User: The target is a STAS domain-containing protein from Flavobacteriaceae.

Target sequence: MNADDFKPVTIDITPREKVFCTCAAHKEENILLITLSGVCEYGSRGENYGRFFYEKIGLAILKHQPNAILVDMRNLSYEYGDRIVGVFQIFNEVRIFGDDTVLAAFVLSDKNIKGIASLLGFHLNHPEPPIFLDIHEAYTYLYEYDKI

Starting binder sequence: METDEEFRERFREKLEKMSDPKLRALMETFLKFLERFEDYDDEDFRELLELKAILDEVIEERQ

Backbone model:
Amino acid sequence: MNADDFKPVTIDITPREKVFCTCAAHKEENILLITLSGVCEYGSRGENYGRFFYEKIGLAILKHQPNAILVDMRNLSYEYGDRIVGVFQIFNEVRIFGDDTVLAAFVLSDKNIKGIASLLGFHLNHPEPPIFLDIHEAYTYLYEYDKI
Amino acid sequence: METDEEFRERFREKLEKMSDPKLRALMETFLKFLERFEDYDDEDFRELLELKAILDEVIEERQ
Repeated sequence: MNADDFKPVTIDITPREKVFCTCAAHKEENILLITLSGVCEYGSRGENYGRFFYEKIGLAILKHQPNAILVDMRNLSYEYGDRIVGVFQIFNEVRIFGDDTVLAAFVLSDKNIKGIASLLGFHLNHPEPPIFLDIHEAYTYLYEYDKI
Repeated sequence: METDEEFRERFREKLEKMSDPKLRALMETFLKFLERFEDYDDEDFRELLELKAILDEVIEERQ
């Protein structure tokens, strides 16, 4: 997977949560790269970041109609709270839309995997698709799924 | 570089390949996202409305 194969299409910043969502479209495949970064704060000031991610990912899906989405969360700091579920909920809703299911893969890091594993109920040592720690494995998963 | 008109035509062509159940499910998603906006001058809201208008046309043409 090569970052140069993706062309940026949006850059968004929320003033209240200091989180970022950017979107890039693959030049040749119908795959979107969504990059989430910044710090997911807890408490009253951090509660809007989940809505922000949900809305921006949903807009990207509706506008670009991708076959697959690679969600790179490696630079997103998250430890506690349930607002992050919005990142995952949107893909359940999109998959319900029939034969053009949008396949997603999520790339986590030490900045968030403990909290997300606790929230979603998976083991830290054995993340399974669609959860990955290596962006190249996540991309291969998306690419091979469409071809098989 | 794709113009806005070229993008809208490509978007419409993609919708025309979808089955009726897919188009209805997609409309439900459009409506759900539109309901989340409080500022109707928001550029994302207006863009969604433009895309929804195309979806409305495709659905209507299938009767």

Advisor: All structures and binding outcomes here come from computation rather than experiment.

User: The first candidate has threonine in place of Lys14 and histidine in place of Leu26. How does it fare?

Advisor: Predicted affinity is lower than for the starting design. In the binder's first helix, threonine rests against the target's Gln65 as lysine does, and in the second, histidine turns a marginal contact with Gln65 into a hydrogen bond. These contacts don't explain the decline.

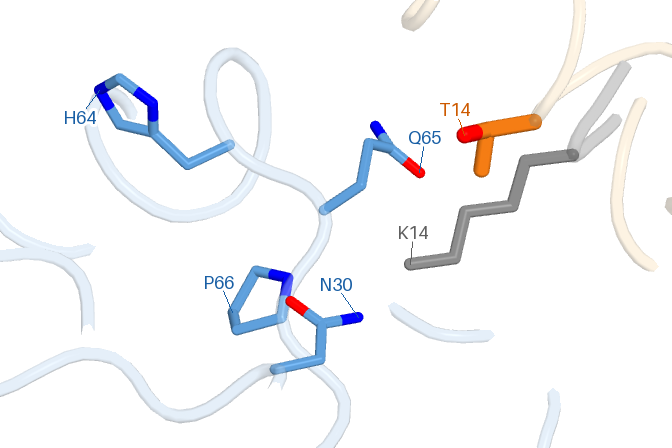
Threonine in place of Lys14 near the target's His64 and Gln65, with the old side chain gray, the new one orange and target residues blue. Only one of the repeated predictions is pictured each time, with dashes for its possible hydrogen bonds; the discussion ignores those that don't recur across predictions.

User: What about tryptophan in place of Leu48 and glutamine in place of Leu51?

Advisor: Predicted affinity falls sharply, and the binder cannot be placed reliably. These third-helix leucines cover the target's Leu59, Leu62 and Lys63, a surface that may suit neither a bulky ring nor a polar amide.

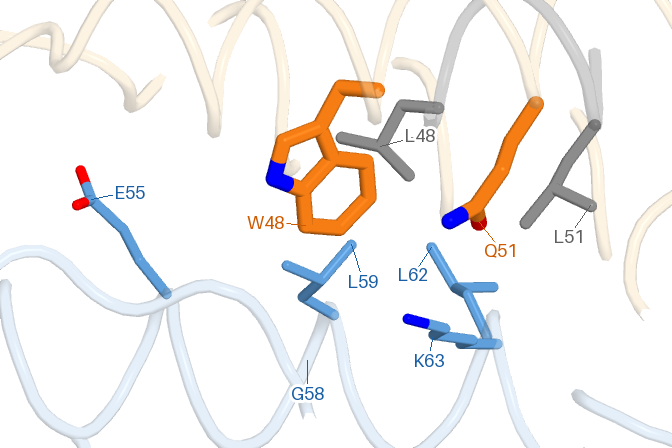
Tryptophan and glutamine in place of Leu48 and Leu51, by the target's Leu59, Leu62 and Lys63.

User: Glutamate in place of Lys22, with leucine in place of Phe33?

Advisor: This pair is expected to reduce affinity, and its binding position is uncertain. In the second helix, Phe33 spans the target's Tyr54, Glu55, Gly58, Leu62 and Ile90. Lys22 lies near the target's Asp99 and Asp100, which could repel glutamate.

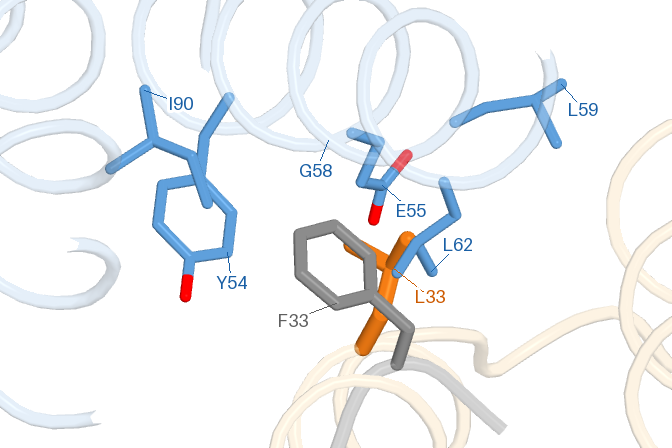
Leucine in place of Phe33, near the target's Tyr54, Gly58 and Leu62.

User: Suppose tryptophan goes in place of both Phe7 and Leu26.

Advisor: Predicted affinity is lower. Trp7, in the first helix, keeps the contact with the target's Lys63, and Trp26 presses more fully against its Ile61, Leu62 and Gln65. However, binder Glu47 now approaches target Asp12, a possible source of repulsion.

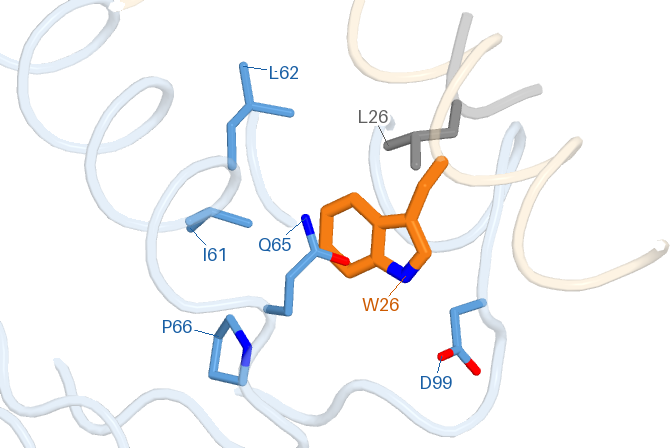
Tryptophan in place of Leu26, beside the target's Ile61, Leu62 and Gln65.

User: And alanine in place of Thr29, with leucine in place of Phe33?

Advisor: Predicted affinity rises, making this the best design so far. Ala29 only grazes the target's Leu62, which threonine rests on, and Leu33 keeps its Tyr54, Gly58 and Leu62 while giving up Glu55 and Ile90. Smaller side chains may let the second helix settle better, though neither change can be credited alone.

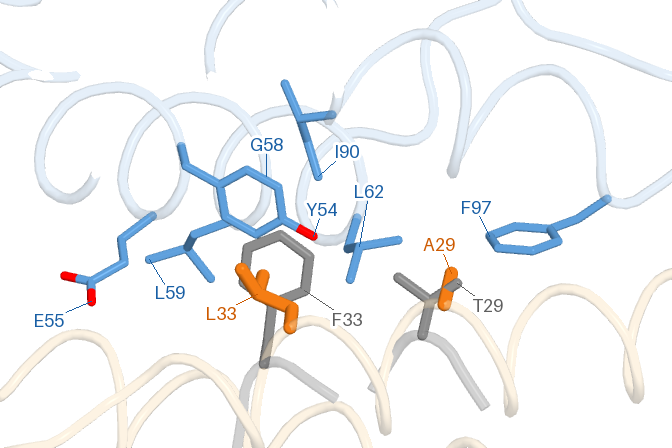
Alanine and leucine in place of Thr29 and Phe33, near the target's Tyr54, Leu62 and Phe97.

User: Building on that, what do leucine in place of Arg36 and alanine in place of Glu47 do?

Advisor: Predicted affinity is far lower, with no dependable binding position. Arg36, in the second helix, hydrogen-bonds to the target's Tyr54, and Glu47, in the third, forms a salt bridge with its Lys63. Nonpolar side chains can supply neither link.

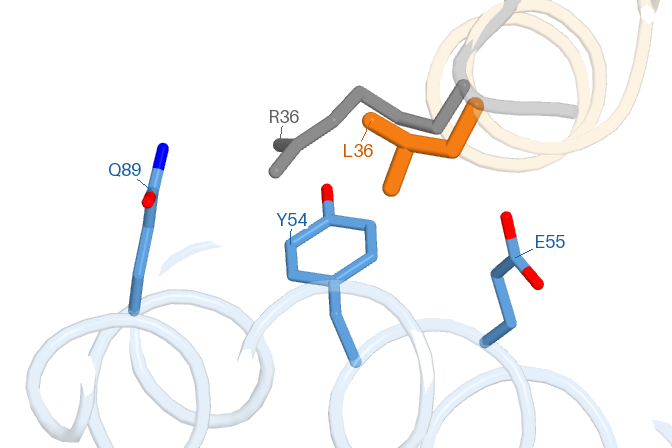
Leucine in place of Arg36, overlaid on the earlier design's pose near the target's Tyr54.

User: How about tyrosine in place of Lys22 and arginine in place of Glu38?

Advisor: Predicted affinity falls steeply. Lys22's salt bridge to the target's Asp100 gives way to tyrosine lying against Gly98. The binder's loop residue Glu38 pairs with target Arg51, whereas arginine finds no lasting partner. Losing both charge pairs probably outweighs a new one between binder Arg36 and target Glu93.

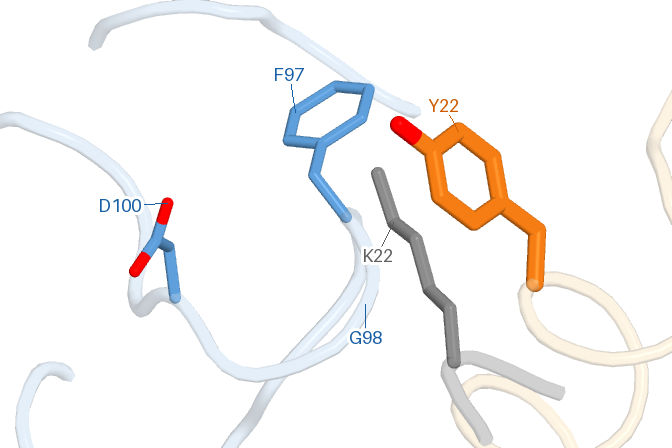
Tyrosine in place of Lys22, near the target's Gly98 and Asp100.

User: Threonine in place of Ala25, and methionine in place of Leu48?

Advisor: These are expected to reduce affinity greatly. Ala25, in the second helix, sits against the target's Phe97, which threonine only brushes, perhaps because its branched side chain fits poorly. Methionine retains leucine's contact with target Leu59.

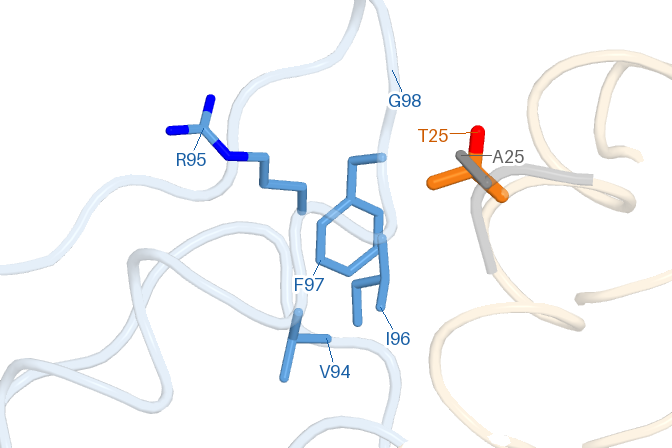
Threonine in place of Ala25, by the target's Val94 through Gly98.

User: What if methionine goes in place of Phe7 and serine in place of Lys22?

Advisor: Predicted affinity falls. Methionine still meets the target's Lys63, and serine hydrogen-bonds to the backbone of its Gly98. Binder Arg36 again pairs with target Glu93, but the lost salt bridge to Asp100 may matter more.

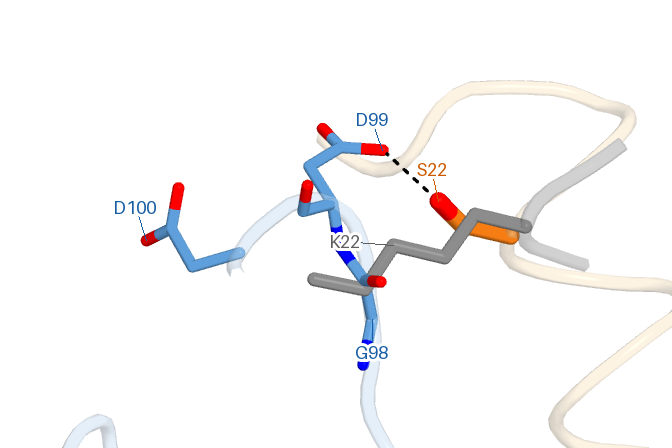
Serine in place of Lys22, near the target's Gly98 and Asp100.

User: Tyrosine in place of Phe11, with glutamate in place of Asp41?

Advisor: Predicted affinity is higher, and this becomes the best design so far. In the first helix, tyrosine trades phenylalanine's contact with the target's Gln65 for a hydrogen bond to the backbone of Leu62, while staying against Lys63. That bond is the likelier cause, since neither acid at loop position 41 steadily touches the target.

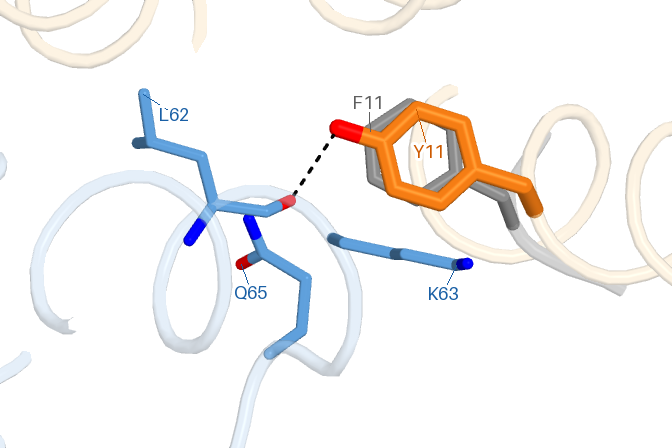
Tyrosine in place of Phe11, beside the target's Leu62, Lys63 and Gln65.

User: How does that design respond to arginine in place of Lys14 and leucine in place of Glu47?

Advisor: Its predicted affinity falls. Arginine hydrogen-bonds to the target's His64 and Gln65, which lysine only skims, and leucine lies against its Leu59 and Lys63. The salt bridge to Lys63 disappears, however, and the added contacts apparently don't compensate.

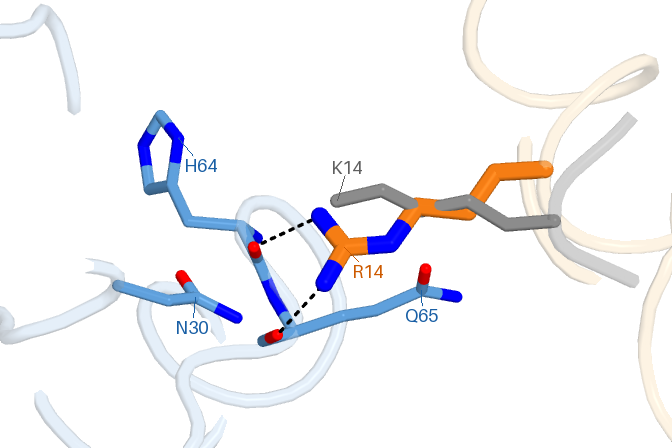
Arginine in place of Lys14, near the target's His64 and Gln65.

User: Tyrosine in place of Leu33, and aspartate in place of Glu47?

Advisor: Predicted affinity is much lower. Tyrosine hydrogen-bonds to the backbone of the target's Tyr54, and aspartate keeps the Lys63 salt bridge. Yet binder Phe7, Phe37 and Asp44 lose their packing against target Lys63, Glu55 and Lys56, respectively, suggesting that the larger ring or shorter acid shifts the binder.

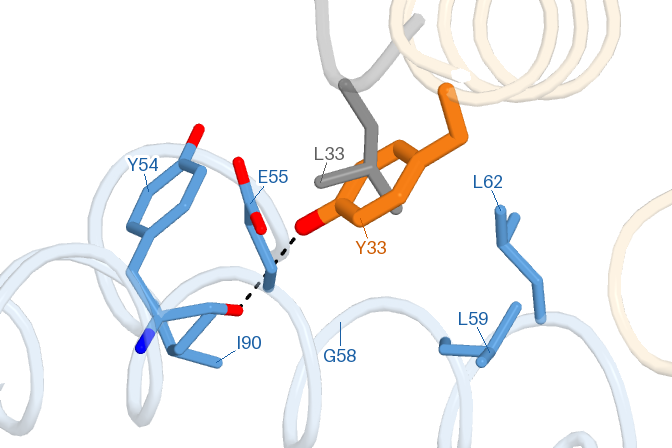
Tyrosine in place of Leu33, among the target's Tyr54, Glu55, Gly58 and Leu62.

User: What happens with phenylalanine in place of Tyr11 and glutamate in place of Lys22?

Advisor: The changes are expected to reduce affinity. Phenylalanine lacks the hydroxyl for bonding to the target's Leu62, and glutamate leaves its Asp100 for Phe97. Binder Ala25 and Ala29 also lose contact with Phe97.

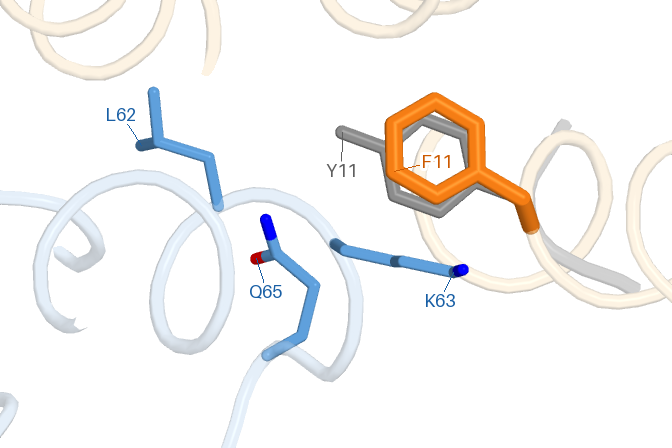
Phenylalanine in place of Tyr11, by the target's Leu62 and Lys63.

User: Asparagine in place of Leu33, with arginine in place of Glu38?

Advisor: Predicted affinity falls a long way. Polar asparagine holds only the target's Leu62, giving up Tyr54 and Gly58. Arginine loses glutamate's contact with target Arg51, plausibly because like charges repel.

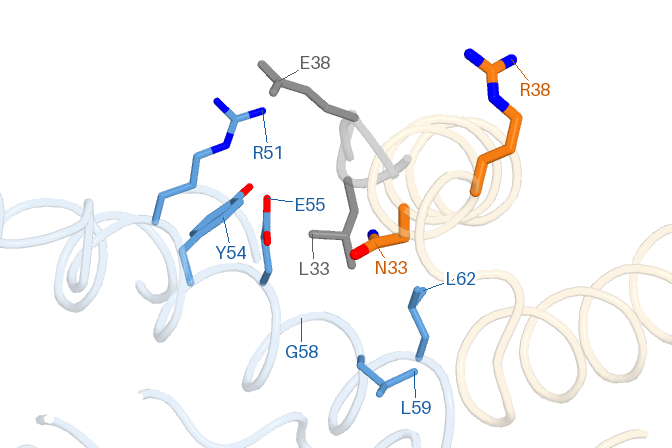
Asparagine and arginine in place of Leu33 and Glu38, near the target's Arg51, Tyr54 and Leu62.

User: And glutamine in place of Lys14, with serine in place of Leu33?

Advisor: Predicted affinity is lower. Glutamine, like lysine, hardly reaches the target's Gln65. Serine makes only glancing contact with its Tyr54 and Leu62, probably leaving exposed the patch that leucine covers.

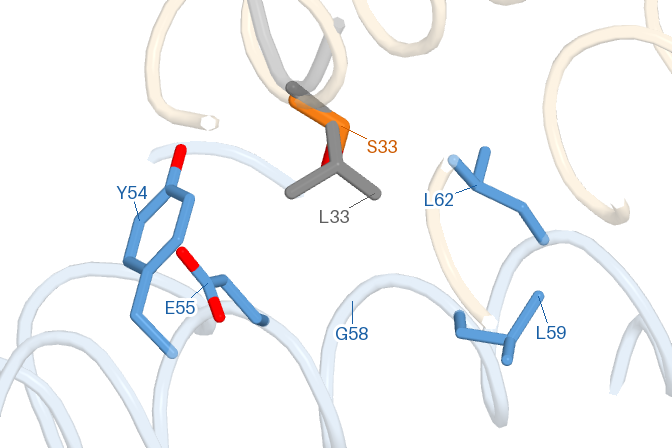
Serine in place of Leu33, near the target's Tyr54 and Leu62.

User: Glycine in place of Phe7, and lysine in place of Glu38?

Advisor: This candidate is expected to reduce affinity substantially. Glycine loses the contact with the target's Lys63 and may loosen the first helix. Lysine fails to engage target Arg51, although binder Tyr40 now lies against it.

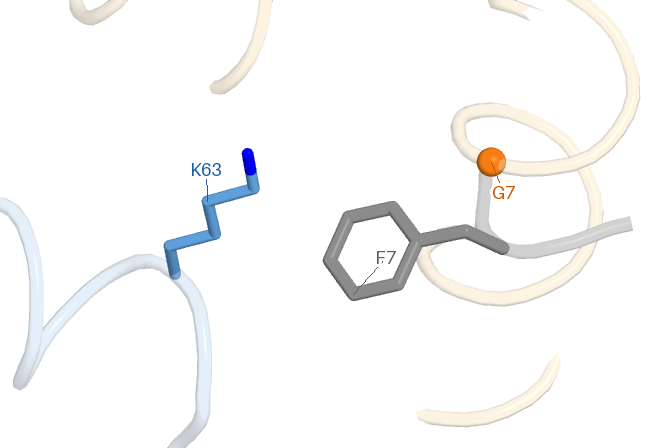
Glycine in place of Phe7, near the target's Lys63.

User: What about glutamate in place of Phe7 and serine in place of Ala25?

Advisor: Predicted affinity is about the same, so neither change is kept. Glutamate replaces ring packing with a salt bridge to the target's Lys63. Serine stays against its Phe97 and hydrogen-bonds to the backbone there and at Gly98, while binder Ala29 loses Phe97. Gains and losses may cancel.

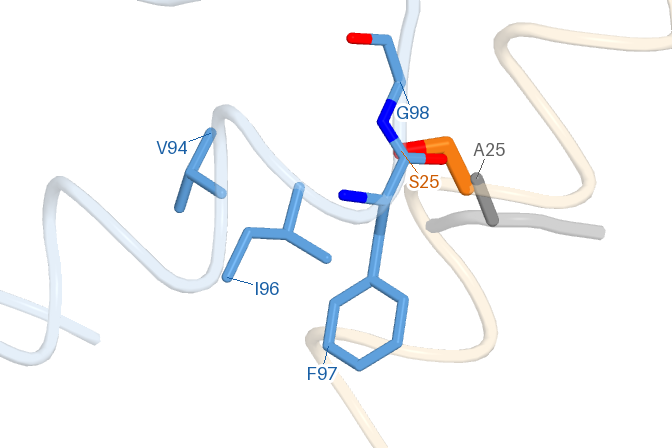
Serine in place of Ala25, beside the target's Phe97 and Gly98.

User: Glutamine in place of Met27, and aspartate in place of Glu35?

Advisor: Predicted affinity rises, and both changes are kept. Neither second-helix position steadily touches the target before or after, and binder Asp44 loses its packing against target Lys56, so the contacts don't explain the gain.

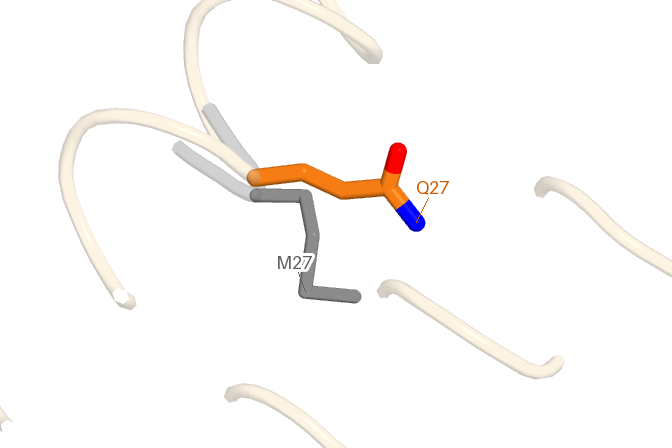
Glutamine in place of Met27, with no target residue close enough to draw.

User: Which design is best overall, and what does this target want?

Advisor: That last candidate is best, with a confidently modelled interface and far higher predicted affinity than the start. It carries Tyr11, Gln27, Ala29, Leu33, Asp35 and Glu41.

Final sequence: METDEEFRERYREKLEKMSDPKLRALQEAFLKLLDRFEDYEDEDFRELLELKAILDEVIEERQ

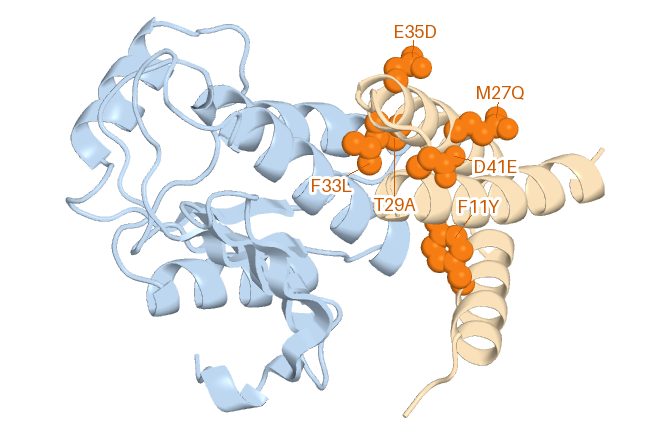
The final complex, with the target pale blue, the binder pale orange and changed side chains as orange spheres.

Changes come in pairs, so individual preferences are inferences. The predictions favor nonpolar cover along the target's helix from Tyr54 to Lys63, supplied by binder Phe30, Leu33, Leu48 and Leu51, with Tyr11 bonding to the backbone of target Leu62. Position 25 appears to need a small side chain against target Phe97, while position 7 seems to accept a ring or an acid beside Lys63.

Around this, the predictions favor matched charges: binder Lys22 with target Asp100, Glu38 with Arg51, Asp44 with Lys56 and Glu47 with Lys63, plus binder Arg36 against target Tyr54. They disfavor a positive charge at 38, replacing Lys22 or Glu47, polar side chains at 33, and extra bulk at 26 or 48.